# Varying a nanobody against a Pseudomonas phage tail assembly chaperone

The target is a phage tail assembly chaperone from Pseudomonas, or possibly one domain of it.

Target sequence: MAKISILQNPTFKADVEIPRVGDKPVKVQFVFNYLDRDKLADFTDAGLSSSKEVRELLDKDPTVREVTAKILDHQIDQLQTIIASWGFEEELNESNLRALVGSAASVPEAILIAYHGAYKAAREGN

Starting nanobody, numbered sequentially along the chain: QVQLVETGGGLVQPGGSLKLSCAASGSVSDIILMGWYRQAPGKQRELVATMGSKGTILSEDSVKGRFTISRDNAKNTVYLQMNSLKPEDTAVYYCNAFKAGPIIIDYWGQGTQVTVSS

The predicted pose of the binder on its target:
Amino acid sequence: MAKISILQNPTFKADVEIPRVGDKPVKVQFVFNYLDRDKLADFTDAGLSSSKEVRELLDKDPTVREVTAKILDHQIDQLQTIIASWGFEEELNESNLRALVGSAASVPEAILIAYHGAYKAAREGN
Amino acid sequence: QVQLVETGGGLVQPGGSLKLSCAASGSVSDIILMGWYRQAPGKQRELVATMGSKGTILSEDSVKGRFTISRDNAKNTVYLQMNSLKPEDTAVYYCNAFKAGPIIIDYWGQGTQVTVSS
């Protein structure tokens, strides 16, 4: 008989549809971190702070490169927080994550949509 | 979620003009940047022009003076007026909306083809 802990599972799985240039999307399994109440608050605060930084940058006569880099850095930080592992053959690290995001601009949207949907289902016991 | 629908693409001769439109619907509050990217065959997607909700405009150097971005905040719609079109402007043009909040996410349209050829 399996032991039952008061602790929630630290991760959950979801398939992410990764876009492919000139081809159909490929489903790749991701393992996501489950953020408990405290970690979710930290993640939320970081996102709000990042949004504020982008808004402030826009008021300072920025270059395209400055804005694009700031947004990309924030997206990578968010993805690193929520992704525990992925089904690509490459090792999960910041360099490979940046390469993935750079290869297809809609990848952050695909990952975050999958995360958000699966996170909600994991909390509800589905 | 935010849905983005592009219109206005097509075939045009060099020197011609097109106007692209992108309407956002759904959970459209807190969109802080809305604009256009393009992807030519064999190239990575690149920013063309984007506009902040407070009026800041960012555009790629190669389109400055030829492309004008504008925004109707009441309709959550962004426009790209493309003048003096060149064959190198041939690409799929994608609408992008950057939404602020506890999760930083952007949304993409399906794209509209712009072809500049004689």

All structures and binding effects here are model predictions, and experiments might show otherwise.

## 1. P102A

The binder's P102, in CDR3, rests against target T44 and L48. For this binder, P102A is predicted to help binding, and it is carried forward. Alanine only grazes that surface, but nearby binder A100 gains backbone hydrogen bonds to target S51 and R55. Removing the proline ring may let the loop settle more comfortably.

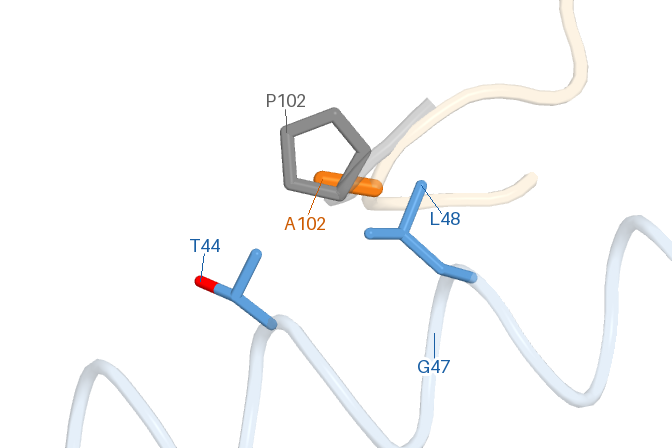
P102A beside target T44, G47 and L48, with the old side chain gray, the new one orange and target residues blue. Each close-up shows one of several predicted models, with close polar atoms joined by dashes; a bond that most other predictions lack is treated as absent in the text.

## 2. L58V, G101T and Y107H

Binder L58, in CDR2, touches target P62 and V67. In CDR3, the G101 backbone hydrogen-bonds to target S51, and Y107 lies against target E109. With these substitutions, predicted binding gets worse. Valine shifts toward target V64, threonine keeps the backbone bond, and histidine adds a hydrogen bond to E109. However, salt bridges from binder D30 and K54 to target R55 and D59 disappear, which may outweigh that gain.

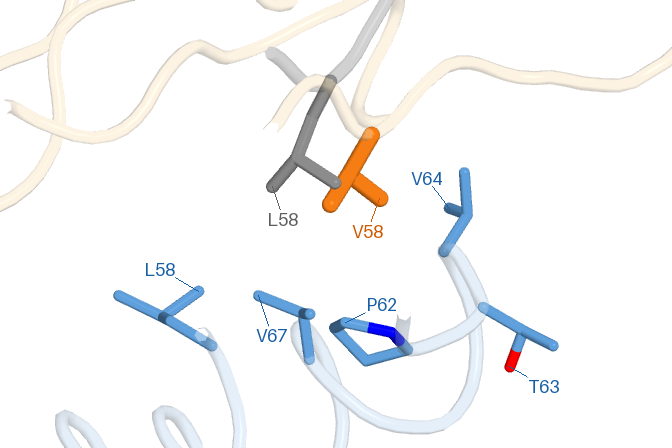
Binder L58V with target L58, P62, V64 and V67.

## 3. L33G

Binder L33, in CDR1, packs against target L58. Per the model, L33G probably lowers affinity sharply. No reliable bound arrangement emerges. Glycine removes a hydrophobic side chain and loosens the backbone, either of which could unsettle this region.

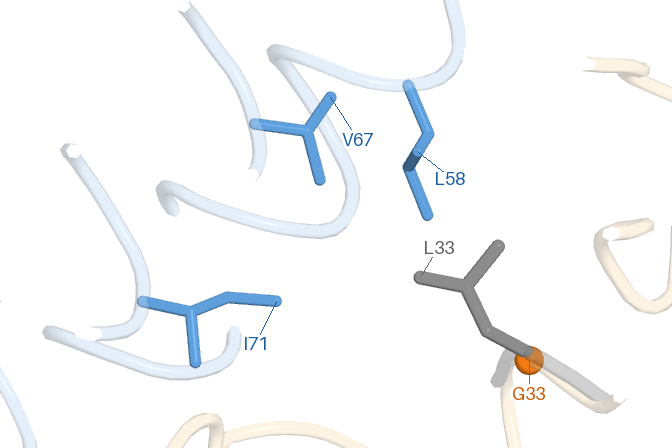
L33G laid onto the earlier design's pose, near target L58, V67 and I71.

## 4. I32E, F98M and Y107G

Binder I32, in CDR1, touches target V54, R55 and L58, while F98 and Y107, in CDR3, meet target I71 and E109 respectively. Together, these substitutions are predicted to hinder binding severely. The model cannot place the binder with confidence. A charge beside hydrophobic residues could be costly, as could losing the aromatic rings, but the effects cannot be separated.

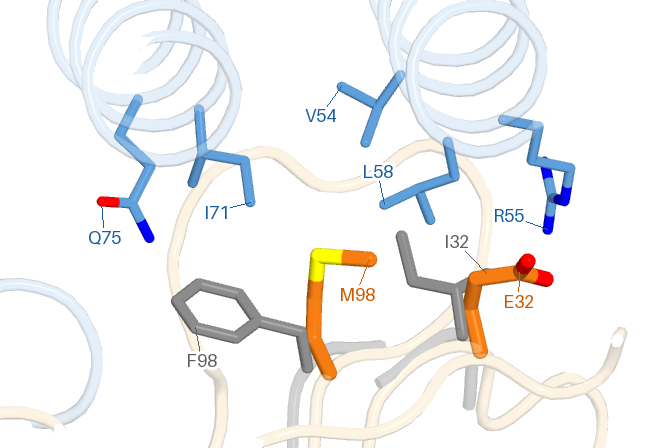
I32E and F98M laid onto the earlier design's pose, near target V54, R55, L58 and I71.

## 5. F98L and D106H

In CDR3, binder F98 contacts target I71, and D106 only brushes target Q75, A105 and E109. When it comes to this pair, predicted binding gets much better, and both are kept. Leucine still reaches I71. Histidine packs against E109 and bonds to it through the backbone, while binder Y107 loses that contact. Removing a negative charge near E109 plausibly helps, though leucine may contribute too.

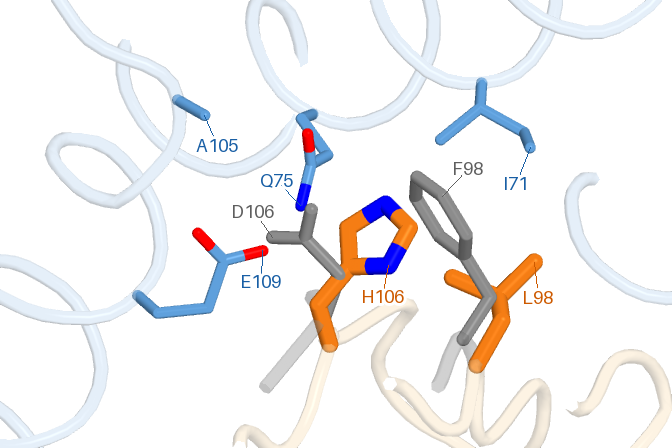
D106H and F98L with target I71, Q75, A105 and E109.

## 6. D30E, A102I and I105H

Binder D30, in CDR1, forms a salt bridge with target R55. In CDR3, A102 skims the surface around target T44, and I105 touches target E109 and L112. The model suggests that this combination greatly lowers affinity. The salt bridge and position 105 contacts survive, and isoleucine packs against target F43 and T44. Yet binder A100 and H106 lose backbone bonds to target S51 and E109, suggesting a displaced loop.

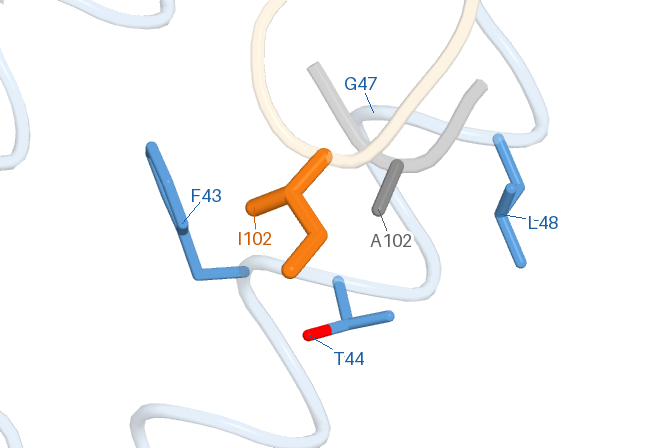
A102I with target F43, T44, G47 and L48.

## 7. L98Y

Binder L98 sits against target I71. For this binder, L98Y is expected to hinder binding strongly. Tyrosine reaches target V54 as well as I71, but binder I32 loses target V54 and L58, and the K54 salt bridge to target D59 breaks. The larger ring and its hydroxyl may crowd neighboring loops.

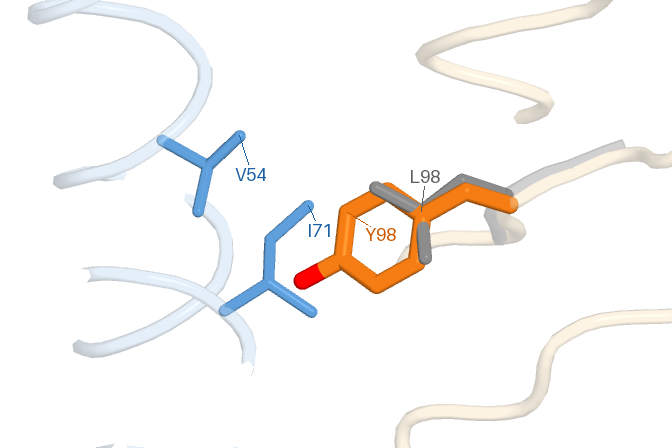
L98Y with target V54 and I71.

## 8. I104N

Binder I104, in CDR3, packs against target S50 and H74, and its backbone bonds to Q75 and Q78. With I104N, modelled binding gets much worse. Asparagine hydrogen-bonds to S50 and keeps the Q75 bond, but gives up the packing. A new polar contact apparently cannot replace nonpolar bulk here.

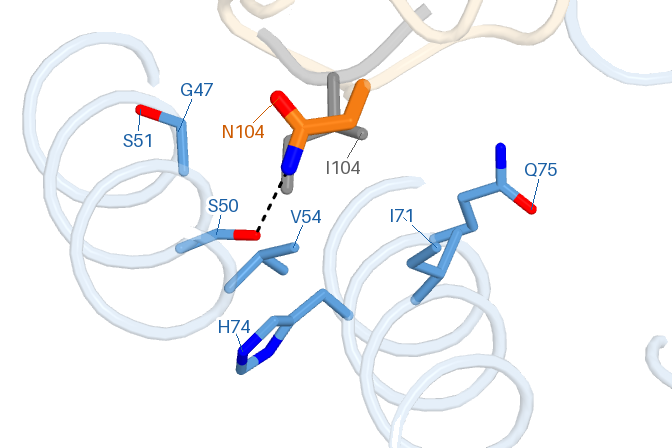
I104N with target S50, S51, V54, I71, H74 and Q75.

## 9. I103F

Binder I103, in CDR3, touches target F43. Per the model, I103F probably lowers affinity. The ring extends to target Q78, I82, L112 and Y115, while binder A100 loses target S51 and I32 loses target L58. Accommodating it may pull the binder away from more useful contacts.

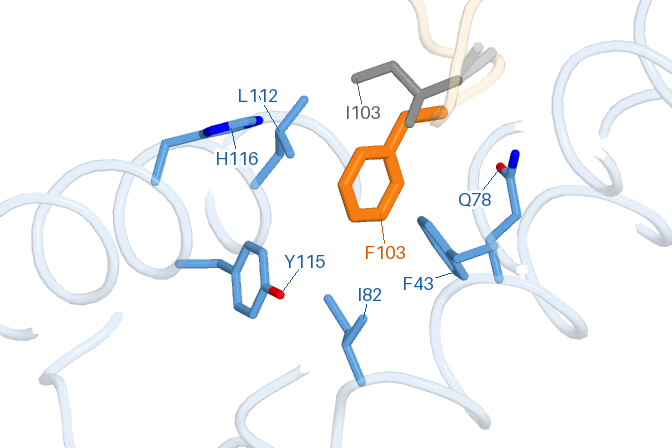
I103F with target F43, Q78, I82, L112, Y115 and H116.

## 10. A100E

Binder A100, in CDR3, lies against target S51 and makes backbone bonds to S51 and R55. A100E is predicted to hinder binding. Glutamate forms a salt bridge with R55, but those backbone bonds vanish, as does the bridge from binder D30. The new charge seems merely to compete for an arginine that already has a partner.

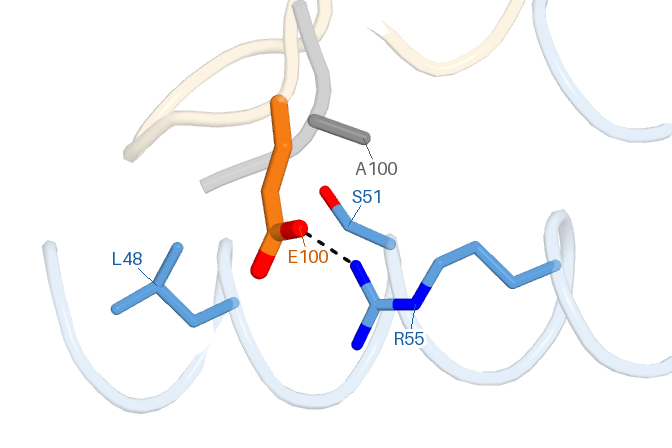
A100E with target L48, S51 and R55.

## 11. I31V, G52S and I104F

Binder I31 in CDR1 and G52 in CDR2 have no lasting target contacts, whereas I104 packs against target S50 and H74. With these substitutions, predicted binding gets better, and this variant becomes the best design so far. Valine makes no steady contact, and serine just brushes target L58. Phenylalanine spreads across target S50, S51, V54, I71 and H74, while binder L98 loses I71. This broad packing is the likeliest benefit, although it is not tested alone.

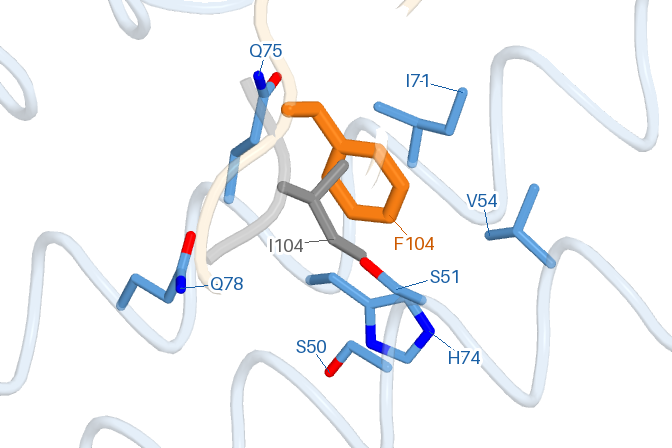
I104F with target S50, S51, V54, I71 and H74.

## 12. T56Y

Binder T56, in CDR2, touches target L58 and hydrogen-bonds to its backbone. According to the model, T56Y probably lowers affinity substantially. Tyrosine keeps the packing but loses the bond, presumably because its hydroxyl sits too far out to replace threonine's.

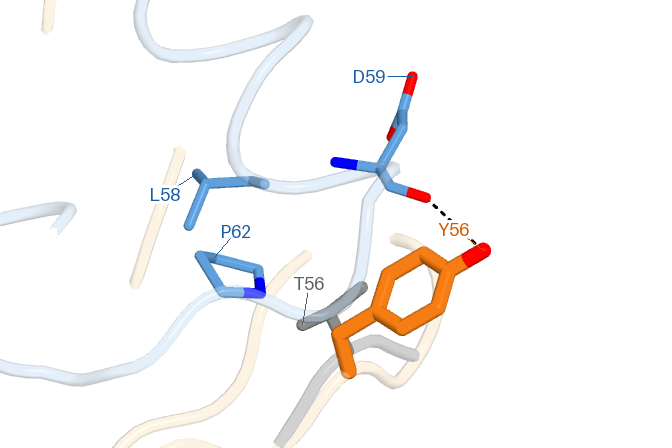
T56Y with target L58, D59 and P62.

## 13. I32T, A100P and F104L

Binder I32 touches target R55 and L58, A100 bonds through its backbone to target S51 and R55, and F104 covers the patch around target V54 and I71. For this binder, the combination is predicted to hinder binding. Leucine keeps most of that patch, but threonine makes only glancing contact, and proline, which lacks a backbone NH, loses the bonds. Either loss could matter.

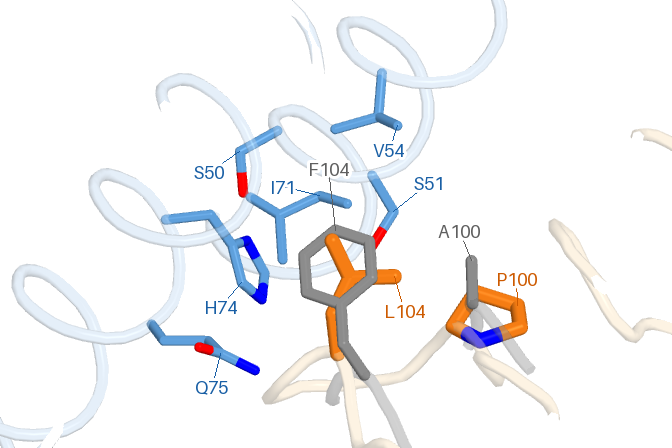
F104L and A100P with target S50, S51, V54, I71 and H74.

## 14. K54R and A102T

Binder K54, in CDR2, forms a salt bridge with target D59, and the A102 backbone now bonds to target Q78. With this pair, predicted binding stays about where it was, so neither is adopted. Both interactions persist, and threonine adds contact with target L48. Preserving the charge and backbone bond may explain the tolerance.

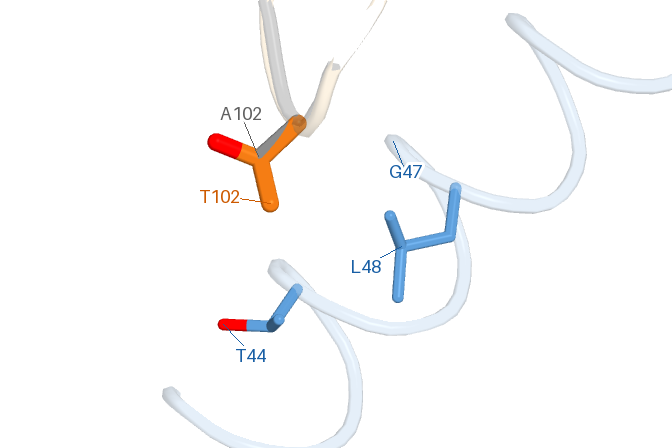
A102T with target T44, G47 and L48.

## 15. L58I, F104N and I105T

Binder L58 contacts target P62 and V67, F104 covers its patch, and I105 now touches target I113. Per the model, these substitutions probably lower affinity markedly. Isoleucine shifts toward target V64, and threonine toward E109 and L112. Asparagine bonds to target S50 and S51 but abandons V54 and I71. Given the earlier I104N result, it is a likely contributor.

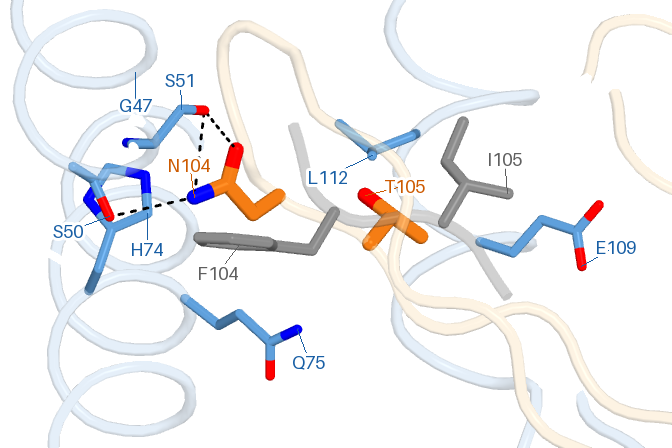
F104N and I105T with target S50, S51, H74, Q75, E109 and L112.

## 16. L33P, F104H and H106S

Binder L33 meets target L58, F104 spans the surface from target S50 to H74, and H106 engages target E109. These substitutions are expected to hinder binding severely. No dependable complex is predicted. Proline could distort CDR1, histidine is more polar than phenylalanine, and serine offers little packing, so the cause remains unresolved.

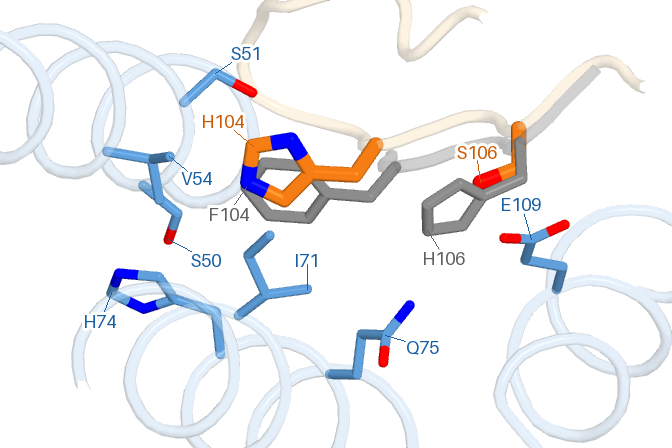
F104H and H106S laid onto the earlier design's pose, near target V54, I71, H74 and E109.

## 17. D30Y, L58S and F104Y

Binder D30 pairs with target R55, binder L58 touches target P62 and V67, and F104 occupies its patch. When it comes to this combination, computed binding gets much worse. Y104 retains much of the packing and hydrogen-bonds to target H74, but Y30 cannot form the salt bridge, and S58 barely reaches target V64. Binder L33 and T56 also lose interactions with target L58, suggesting that this side of the interface loosens.

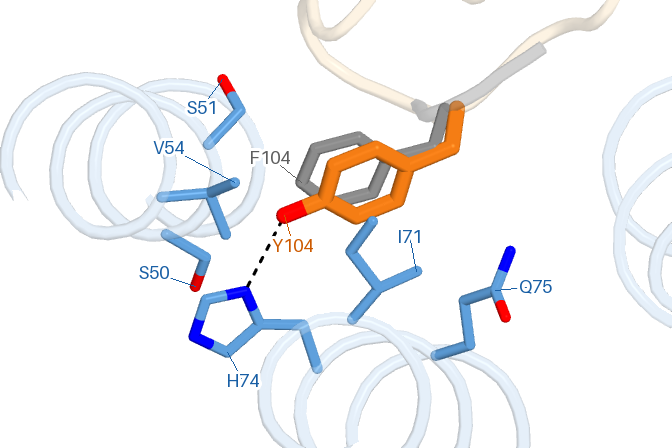
F104Y with target S50, S51, V54, I71, H74 and Q75.

## What this target wants from a binder

The best design overall is variant 11, which carries I31V, G52S, F98L, P102A, I104F and D106H. It is predicted to bind far better than the starting nanobody, with a confidently modelled interface.

Final sequence: QVQLVETGGGLVQPGGSLKLSCAASGSVSDVILMGWYRQAPGKQRELVATMSSKGTILSEDSVKGRFTISRDNAKNTVYLQMNSLKPEDTAVYYCNALKAGAIFIHYWGQGTQVTVSS

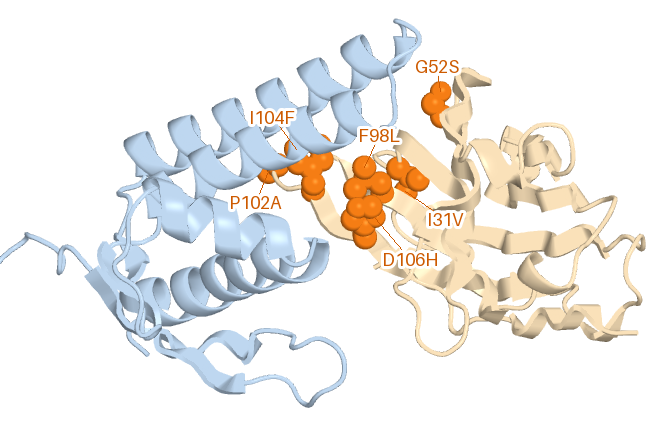
The final complex, with the target pale blue, the binder pale orange and side chains that differ from the start shown as orange spheres.

The predictions favor a CDR3 that combines nonpolar packing with backbone hydrogen bonds. Binder position 104 suits a large hydrophobic residue, with phenylalanine covering target V54, I71 and H74 in the best design. Small residues at binder positions 100 to 102 accompany backbone bonds to target S51, R55 and Q78. Isoleucines at 103 and 105 meet target L112, H116 and I113. Leucine at 98 and histidine at 106, beside target E109, are favored as a pair.

In CDR1 and CDR2, the predictions favor hydrophobic residues at binder positions 32 and 33 against target L58, threonine at 56 to bond with that residue's backbone, and leucine at 58 against target P62 and V67. An acidic residue at binder position 30 and a basic one at 54 complement target R55 and D59.

The predictions argue against glycine at binder position 33, asparagine at 104, glutamate at 100, tyrosine at 56 or 98, and phenylalanine at 103. Extra contacts at one position often come at the expense of established ones elsewhere, so each substitution is best judged across the whole interface.